# Mutations in a nanobody against an RES domain-containing protein

The target is an RES domain-containing protein from Gammaproteobacteria.

Target sequence: MICYRIAPKKHNDISSALTGLGGLYAMGRWHFIGKPVVYTASSRSLAMLERLVNDTTDILSTNLSVTTIQIPDDLRIKRLVASELPIAWDDHPYINDTQAIGSHWLNSLESAVLQVPSSLCHDEYNFLINPAHPDCNQIKCIDSKDFFYPNRLAIKL

Starting nanobody, numbered sequentially: EVQLVESGGGLVQPGGSLRLSCAASGRISSIIGMGWFRQAPGQEREFVALIKLRDGFTDYSDSAKGRFTISRDNAKNTVYLQMNSLKPEDTGVYFCAAMVPGLPNDTYWGQGTQVTVSS

In silico complex, binder last:
């Protein structure tokens, strides 16, 4: 299985894309602050949209890269479905209940990968990767390329 | 941008108390949480406490639980860290942080305030 991550280039190359160190200093929809975690998207277009709606910096001027991440087909993936999630799981800003669900998954070491619905595209997915899980050593960043948003987005922003 | 200004640090004896404050200004509408980190010399910056601005939810590191309390003044865009039962291992520079959605690198940091716990 292939998933994608768009992030600042200095933290998103072959050697750094799977460290999840940003989770030590920031919270996210599916984690409380203080634990390494990697967020990925099922497609490049979903990854692009997620950065556009969530970033407070001028994303068009940021040095970004897109990394391609390979998850072996035989790895266990815990899967959450939207019908089983709390009401308002897709709210902005994100709610405590989704952070608690993801943080419990991180602490339990139940799987190296958690599939969650995208709050932007409910029929598409994000894949969270737990760097602390032993099976994470089988997950590989197989490509990293410079990424730039089209100039047409600057006109609309 | 977001500017953060800390105050309230100082020298205190073991078992003493201090109250830190952090005032936020600038483009504060995107901030979803504010909190405190600390850094001892030669150590990495470590999480202490967080308060979420939407609902007031608080989160603490294990070392802070039961001794420290984070709170906020909605009218002033200010957060406070009440630190009680201070220990020498609490010594360090305390940084205010303002968290925005999406990017760890978009966490805004204050200049830091020194806290020294010694007899």
């Amino acid at each position: 299985m292939i998933c994608y991550r768009i992030a600042p280039k200095k933290h998103n190359d072959i050697s750094s894309a799977l460290t999840g160190l940003g989770g030590l200093y920031a919270m996210g929809r599916w984690h409380f602050i203080g634990k390494p975690v990697v967020y990925t998207a099922s497609s490049r277009s979903l990854a692009m949209l997620e950065r556009l709606v969530n970033d407070t910096t001028d994303i068009l001027s940021t040095n970004l890269s897109v990394t391609t991440i390979q998850i072996p087909d035989d790895l266990r993936i815990k899967r959450l479905v939207a019908s089983e999630l709390p009401i308002a799981w897709d709210d902005h800003p994100y709610i405590n209940d989704t952070q608690a669900i993801g943080s419990h998954w991180l602490n339990s070491l139940e799987s190296a990968v958690l599939q969650v619905p995208s709050s932007l595209c409910h029929d598409e997915y994000n894949f969270l990767i737990n760097p602390a899980h032993p099976d994470c050593n089988q997950i590989k960043c197989i490509d990293s390329k410079d990424f730039f948003y089209p100039n047409r987005l600057a006109i609309k922003l | 941008e977001v500017q953060l200004v800390e105050s309230g640090g100082g020298l205190v004896q073991p078992g003493g108390s201090l109250r830190l404050s952090c005032a936020a200004s600038g483009r504060i509408s995107s901030i979803i949480g504010m909190g405190w980190f600390r850094q001892a010399p030669g150590q990495e910056r470590e999480f202490v406490a967080l308060i979420k601005l939407r609902d007031g939810f608080t989160d603490y590191s294990d070392s802070a639980k039961g001794r420290f309390t984070i709170s906020r003044d909605n009218a002033k865009n200010t957060v406070y860290l009440q630190m009680n039962s201070l220990k020498p291992e609490d010594t360090g520079v305390y940084f205010c942080a303002a968290m925005v959605p999406g990017l760890p690198n978009d966490t805004y940091w204050g200049q830091g305030t020194q806290v020294t716990v010694s007899s």

All structures and binding effects described here are computed predictions, not measurements.

## Leu50Tyr and Pro101His

Applied to the starting nanobody, our initial baseline, Leu50Tyr and Pro101His are predicted to be highly detrimental to binding. In CDR2, tyrosine lies against target Met27 and Ile33, as leucine does. In CDR3, histidine replaces proline's packing against target His92 with a hydrogen bond, while binder Ile32 loses target Tyr94. The bond may be poor compensation for lost packing and rigidity.

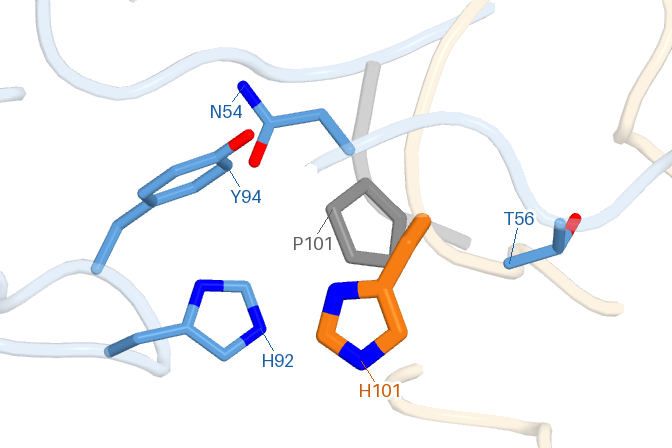
Pro101His, with the old side chain gray, the new one orange and target Asn54, Thr56, His92 and Tyr94 blue. Each close-up shows one of several predicted models, with close polar atoms joined by dashes; only those that persist from model to model count as bonds in the text.

## Lys52Tyr and Tyr108Leu

Upon Lys52Tyr and Tyr108Leu, the modelled complex forms far less readily. Lys52 in CDR2 rests on target Met27 and hydrogen-bonds to Asn96 and Gln99, whereas Tyr108 in CDR3 only grazes target Thr56. The candidate cannot be placed reliably, but losing the well-connected lysine seems the likelier cause.

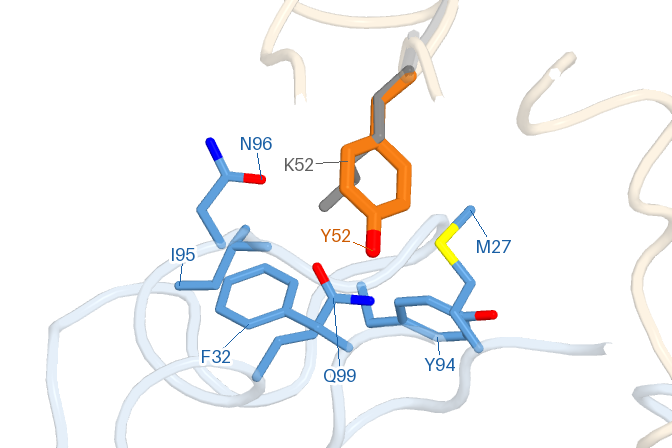
Lys52Tyr, overlaid on the baseline pose, near target Met27, Asn96 and Gln99.

## Met99Gly and Val100Ile

Where Met99Gly and Val100Ile are made in CDR3, predicted affinity falls steeply. In the baseline, Met99 contacts target Ile33 and Val100 contacts target Thr56. No dependable binding geometry emerges for the candidate. Glycine removes a hydrophobic side chain and may loosen the loop, although its effect cannot be separated from that of isoleucine.

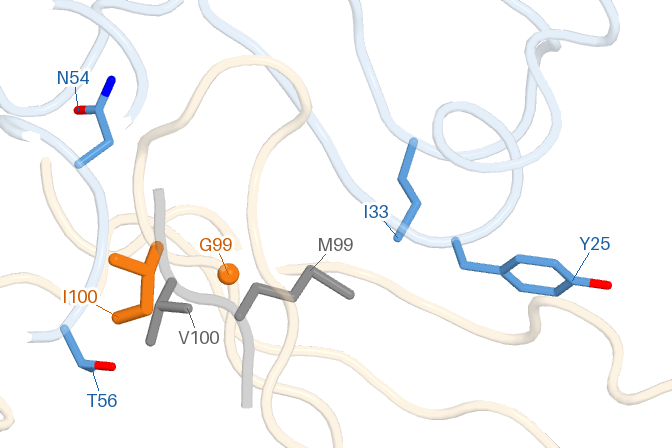
Met99Gly and Val100Ile beside target Tyr25, Ile33, Asn54 and Thr56.

## Met99Tyr and Leu103Tyr

With Met99Tyr and Leu103Tyr in CDR3, computed binding comes out weaker than for the baseline. Tyr99 keeps target Ile33 and adds Ala26 and Met27, while binder Lys52 shifts its packing from target Met27 to Asn96. Tyr103 merely brushes target Arg51, against which leucine packs. The larger rings may disturb existing contacts more than they extend them.

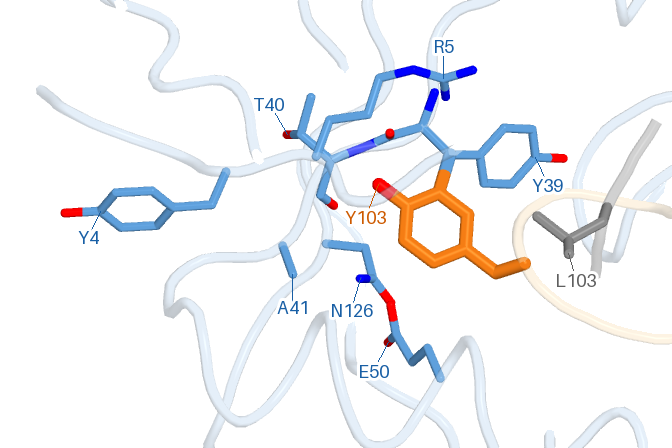
Leu103Tyr near target Tyr39, Glu50 and Asn126, with the old binder overlaid on the new pose.

## Asp55Arg and Leu103Pro

Together, Asp55Arg and Leu103Pro are predicted to be severely detrimental to binding. Binder Asp55 in CDR2 hydrogen-bonds to target Asn96, and Leu103 leans on target Arg51; the candidate's pose is too uncertain to assign new contacts. Arginine reverses a charge, and proline constrains the backbone and removes its amide hydrogen, so either could be responsible.

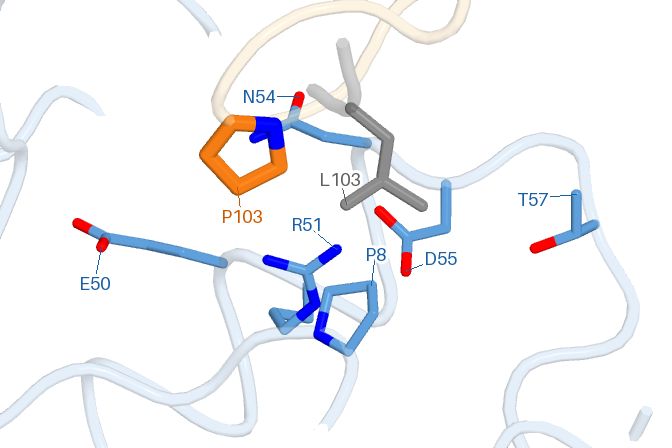
Leu103Pro, overlaid on the baseline pose, near target Glu50, Arg51 and Asn54.

## Asp55Pro and Pro104Leu

Upon Asp55Pro and Pro104Leu, the complex is expected to form less readily. Pro55 gives up the hydrogen bond to target Asn96 and finds no lasting partner. In CDR3, Leu104 sits against target Gly22 just as proline does, so the larger side chain appears to offer nothing in return.

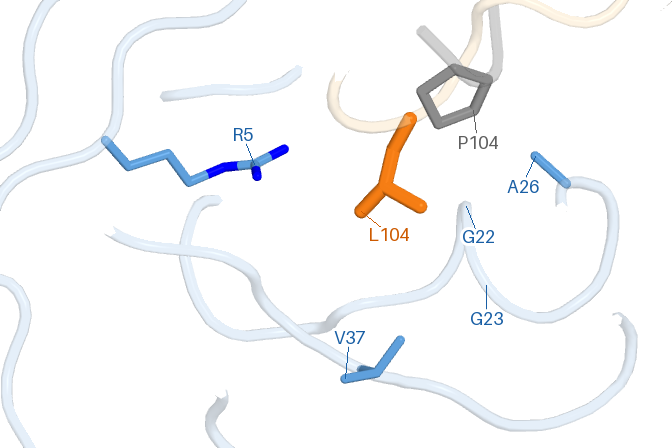
Pro104Leu beside target Gly22, Gly23 and Ala26.

## Asp55His and Thr107Asn

Where Asp55His and Thr107Asn are made, modelled affinity slips. His55 trades the hydrogen bond to target Asn96 for packing against Pro93. In CDR3, where threonine only skims target Tyr25 and Ala26, Asn107 bonds to the Tyr25 backbone. Binder Arg54 gains a bond to the backbone of target His92, but binder Phe57 loses target Phe32. The losses in CDR2 apparently outweigh the gains.

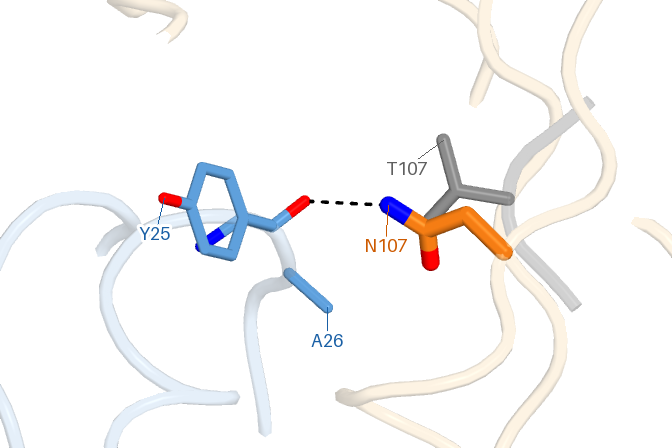
Thr107Asn beside target Tyr25 and Ala26.

## Pro104Ala and Tyr108Ile

With Pro104Ala and Tyr108Ile, predicted binding comes out stronger than for the baseline, and both mutations are carried forward. Proline's contact with target Gly22 and tyrosine's light touch on target Thr56 disappear, and neither replacement engages the target consistently. Binder Met99, however, gains target Met27. Removing the proline may let CDR3 settle differently, but the contacts explain the result only partly.

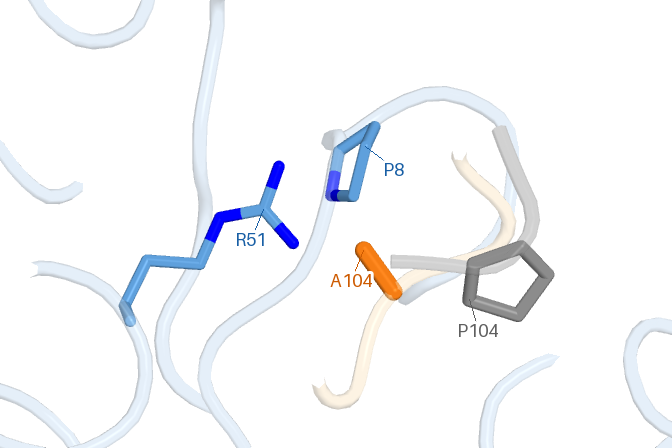
Pro104Ala near target Pro8 and Arg51, with the old binder overlaid on the new pose.

## Arg27Tyr and Lys52Tyr

Applied to this new baseline, Arg27Tyr and Lys52Tyr are predicted to be strongly detrimental to binding. Arg27 in CDR1 scarcely reaches target Thr57, whereas Lys52 still engages target Met27, Asn96 and Gln99. Both candidates carrying Lys52Tyr lack a trustworthy pose, which suggests that a rigid ring cannot replace lysine's flexible chain and terminal amine.

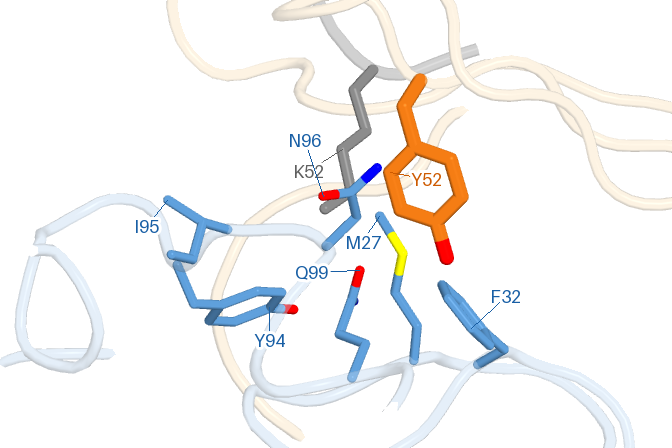
Lys52Tyr among target Met27, Phe32, Asn96 and Gln99.

## Arg54Trp and Asp106Leu

Upon Arg54Trp and Asp106Leu, the computed complex forms much less readily. In CDR2, tryptophan extends arginine's contact with target Pro93 to Met27 and Tyr94. In CDR3, Asp106 forms a salt bridge with target Arg51 in this baseline, and leucine offers no stable contact in its place. Losing that charge pair may cost more than the ring adds.

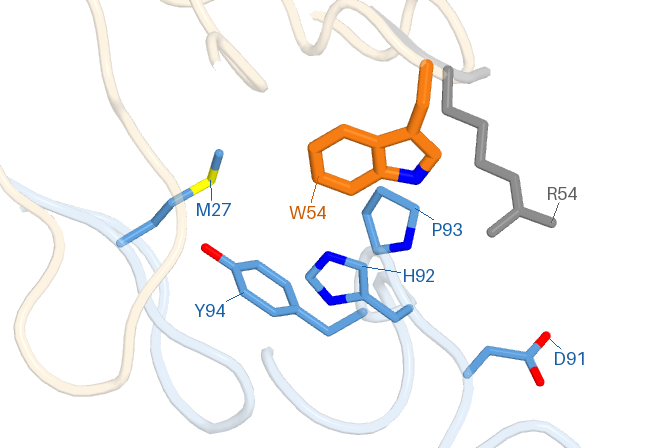
Arg54Trp beside target Met27, Pro93 and Tyr94.

## Arg54Leu and Asp106Thr

Where Arg54Leu and Asp106Thr are made, predicted affinity declines. Leu54 retains target Pro93, and binder Lys52 gains a hydrogen bond to the backbone of target Tyr94, but Thr106 cannot sustain the salt bridge to target Arg51. This again points to the aspartate, although both candidates that remove it also remove Arg54.

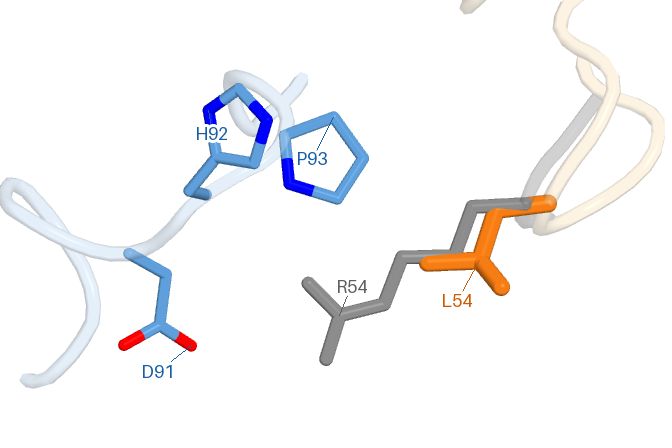
Arg54Leu beside target Asp91, His92 and Pro93.

## Arg54Tyr and Asn105Ser

With Arg54Tyr and Asn105Ser, modelled binding comes out stronger, and this candidate becomes the baseline. Tyr54 keeps target Pro93, adds packing against Tyr94 and hydrogen-bonds to its backbone. In CDR3, Asn105 lies against target Gly22; serine instead packs against target Met27, bonds to that residue's backbone through both main chain and side chain, and makes a main-chain bond to target Tyr94.

Nearby, the backbone of binder Gly102 also bonds to target Tyr94, while binder Leu103 pairs backbones with target Arg29 and reaches Asn126. CDR3 appears to be reseated, though neither mutation can be credited alone.

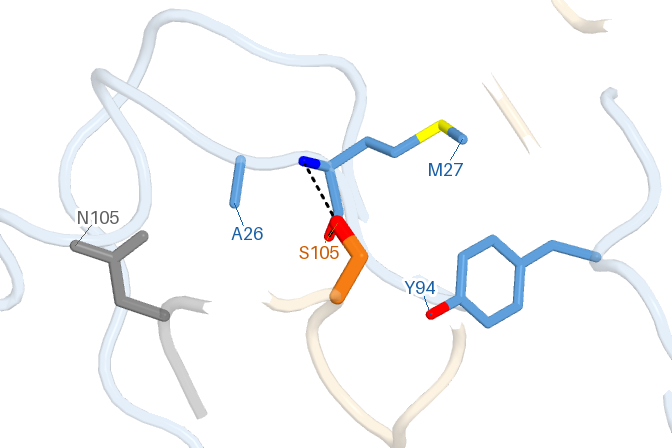
Asn105Ser near target Ala26, Met27 and Tyr94, with the old binder overlaid on the new pose.

## Phe57Gln and Val100Ile

Phe57Gln and Val100Ile are predicted to be detrimental to binding. Phe57 in CDR2 lies against target Phe32 and Asn96; glutamine keeps Asn96 and hydrogen-bonds to it, but forfeits the aromatic contact. Ile100 hardly meets target Thr56, valine's packing partner, and binder Ser105 stops packing against target Met27. A polar bond seems insufficient to offset this looser fit.

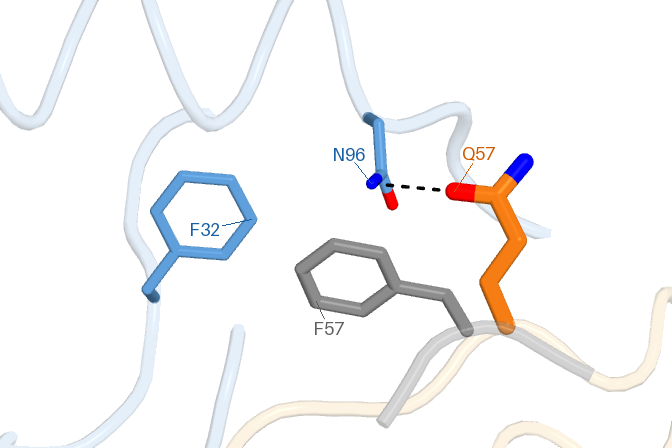
Phe57Gln beside target Phe32 and Asn96.

## Tyr54His and Thr107Ile

Upon Tyr54His and Thr107Ile, the complex is predicted to form far less readily. His54 retains target Pro93 but loses both packing and hydrogen bonding with Tyr94. Ile107 contacts target Tyr25 and Ala26 but lacks threonine's bond to the Tyr25 backbone. Binder Ser105 also loses its packing against target Met27 and its bond to Tyr94. Although binder Lys52 gains a bond to the backbone of target Tyr94, both loops seem less securely held.

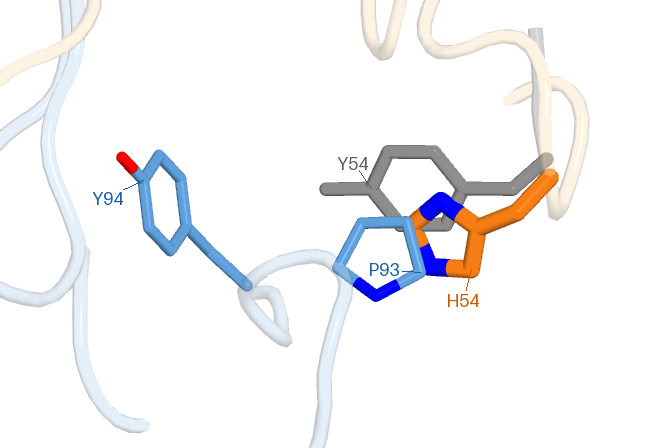
Tyr54His beside target Pro93 and Tyr94.

## Val100Leu and Ser105Gly

Where Val100Leu and Ser105Gly are made, computed affinity climbs, and both join the baseline. Leu100 leaves target Thr56 and only grazes Tyr94. Gly105 gives up serine's hydrogen bonds and merely skirts target Ala26, Met27 and Gly28, while binder Tyr54 stops packing against target Tyr94. Binder Leu103 does gain packing against target Arg29. These contacts do not readily explain the improvement; glycine may relieve strain in the loop.

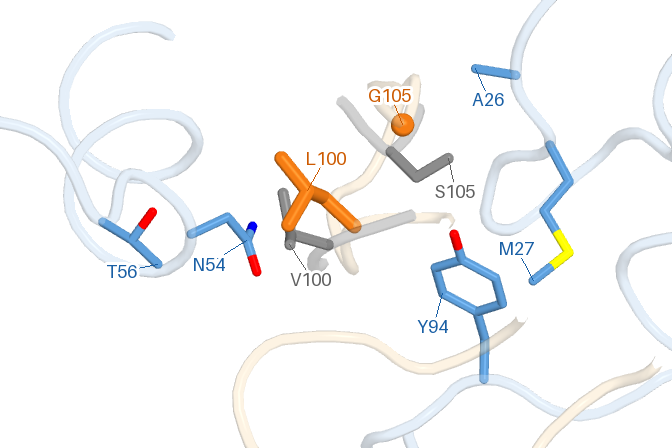
Ser105Gly and Val100Leu near target Ala26, Met27, Thr56 and Tyr94.

## Arg27Leu and Tyr54Phe

With Arg27Leu and Tyr54Phe, predicted binding comes out about equal to the baseline, which is retained. Leu27 loses only a glancing contact with target Thr56. Phe54 stays against target Pro93 but lacks the hydroxyl that bonds to the Tyr94 backbone, suggesting that this bond is dispensable here.

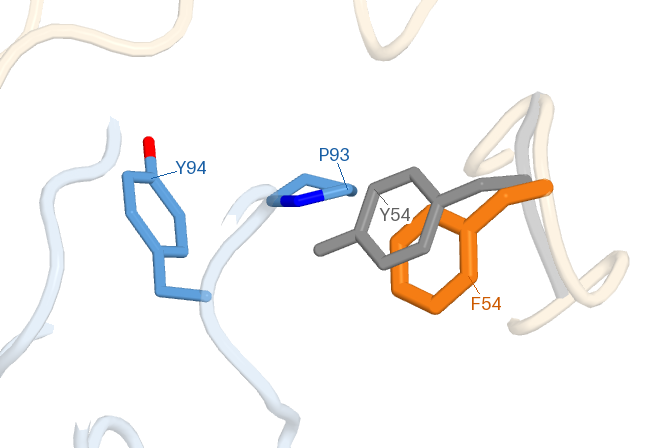
Tyr54Phe beside target Pro93 and Tyr94.

## Ser30Glu and Leu103Val

Applied to the same baseline, Ser30Glu and Leu103Val are predicted to impair binding. In CDR1, glutamate reaches target Thr56, whereas serine has no regular partner. Leu103 nestles among target Arg29, Tyr39, Glu50 and Asn126, but valine keeps only Tyr39 and loses the backbone bond to Arg29. The shorter, β-branched side chain probably underfills this site.

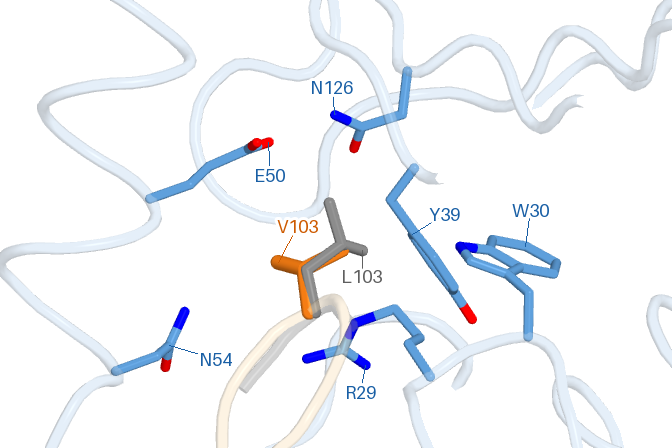
Leu103Val among target Arg29, Tyr39, Glu50 and Asn126.

## The resulting design

The best design carries Arg54Tyr, Val100Leu, Pro104Ala, Asn105Gly (by way of serine) and Tyr108Ile. It is predicted to bind far better than the starting nanobody, and its interface is modelled with confidence.

Final sequence: EVQLVESGGGLVQPGGSLRLSCAASGRISSIIGMGWFRQAPGQEREFVALIKLYDGFTDYSDSAKGRFTISRDNAKNTVYLQMNSLKPEDTGVYFCAAMLPGLAGDTIWGQGTQVTVSS

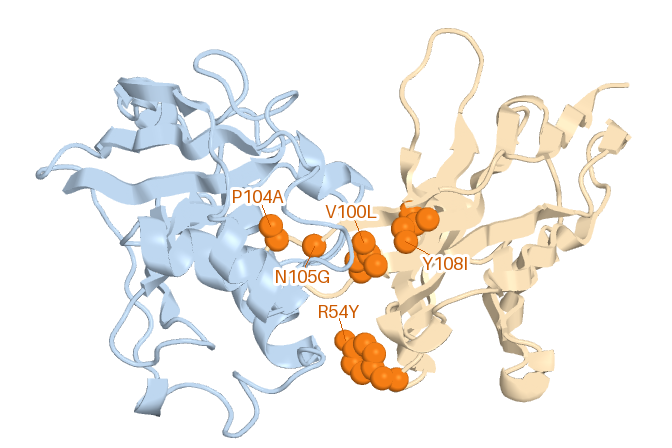
The whole final complex, with the target pale blue, the binder pale orange and side chains that differ from the start as orange spheres.

## What the target asks of a binder

Because the mutations come in pairs, preferences at single positions remain inferences. In CDR2, the predictions favor lysine at 52, spanning target Met27, Asn96 and Gln99; tyrosine or phenylalanine at 54, against target Pro93; and an aromatic ring at 57, against target Phe32.

In CDR3, they favor flexible, hydrophobic Met99 over target Met27 and Ile33, Pro101 against target His92, and Leu103 among target Arg29, Tyr39, Glu50 and Asn126. Small residues suit 104 and 105, and Thr107 supplies a hydrogen bond to the backbone of target Tyr25. Binder Ile32 and the framework residues Phe37, Phe47 and Trp109 add hydrophobic contacts, though none is varied here.

The predictions disfavor candidates that put tyrosine at binder positions 50, 52, 99 or 103, shorten Met99 or Leu103, or replace binder Asp55 or Asp106. Overall, they favor preserved packing and a compact CDR3 tip over added bulk or hydrogen bonds gained at the expense of existing contacts.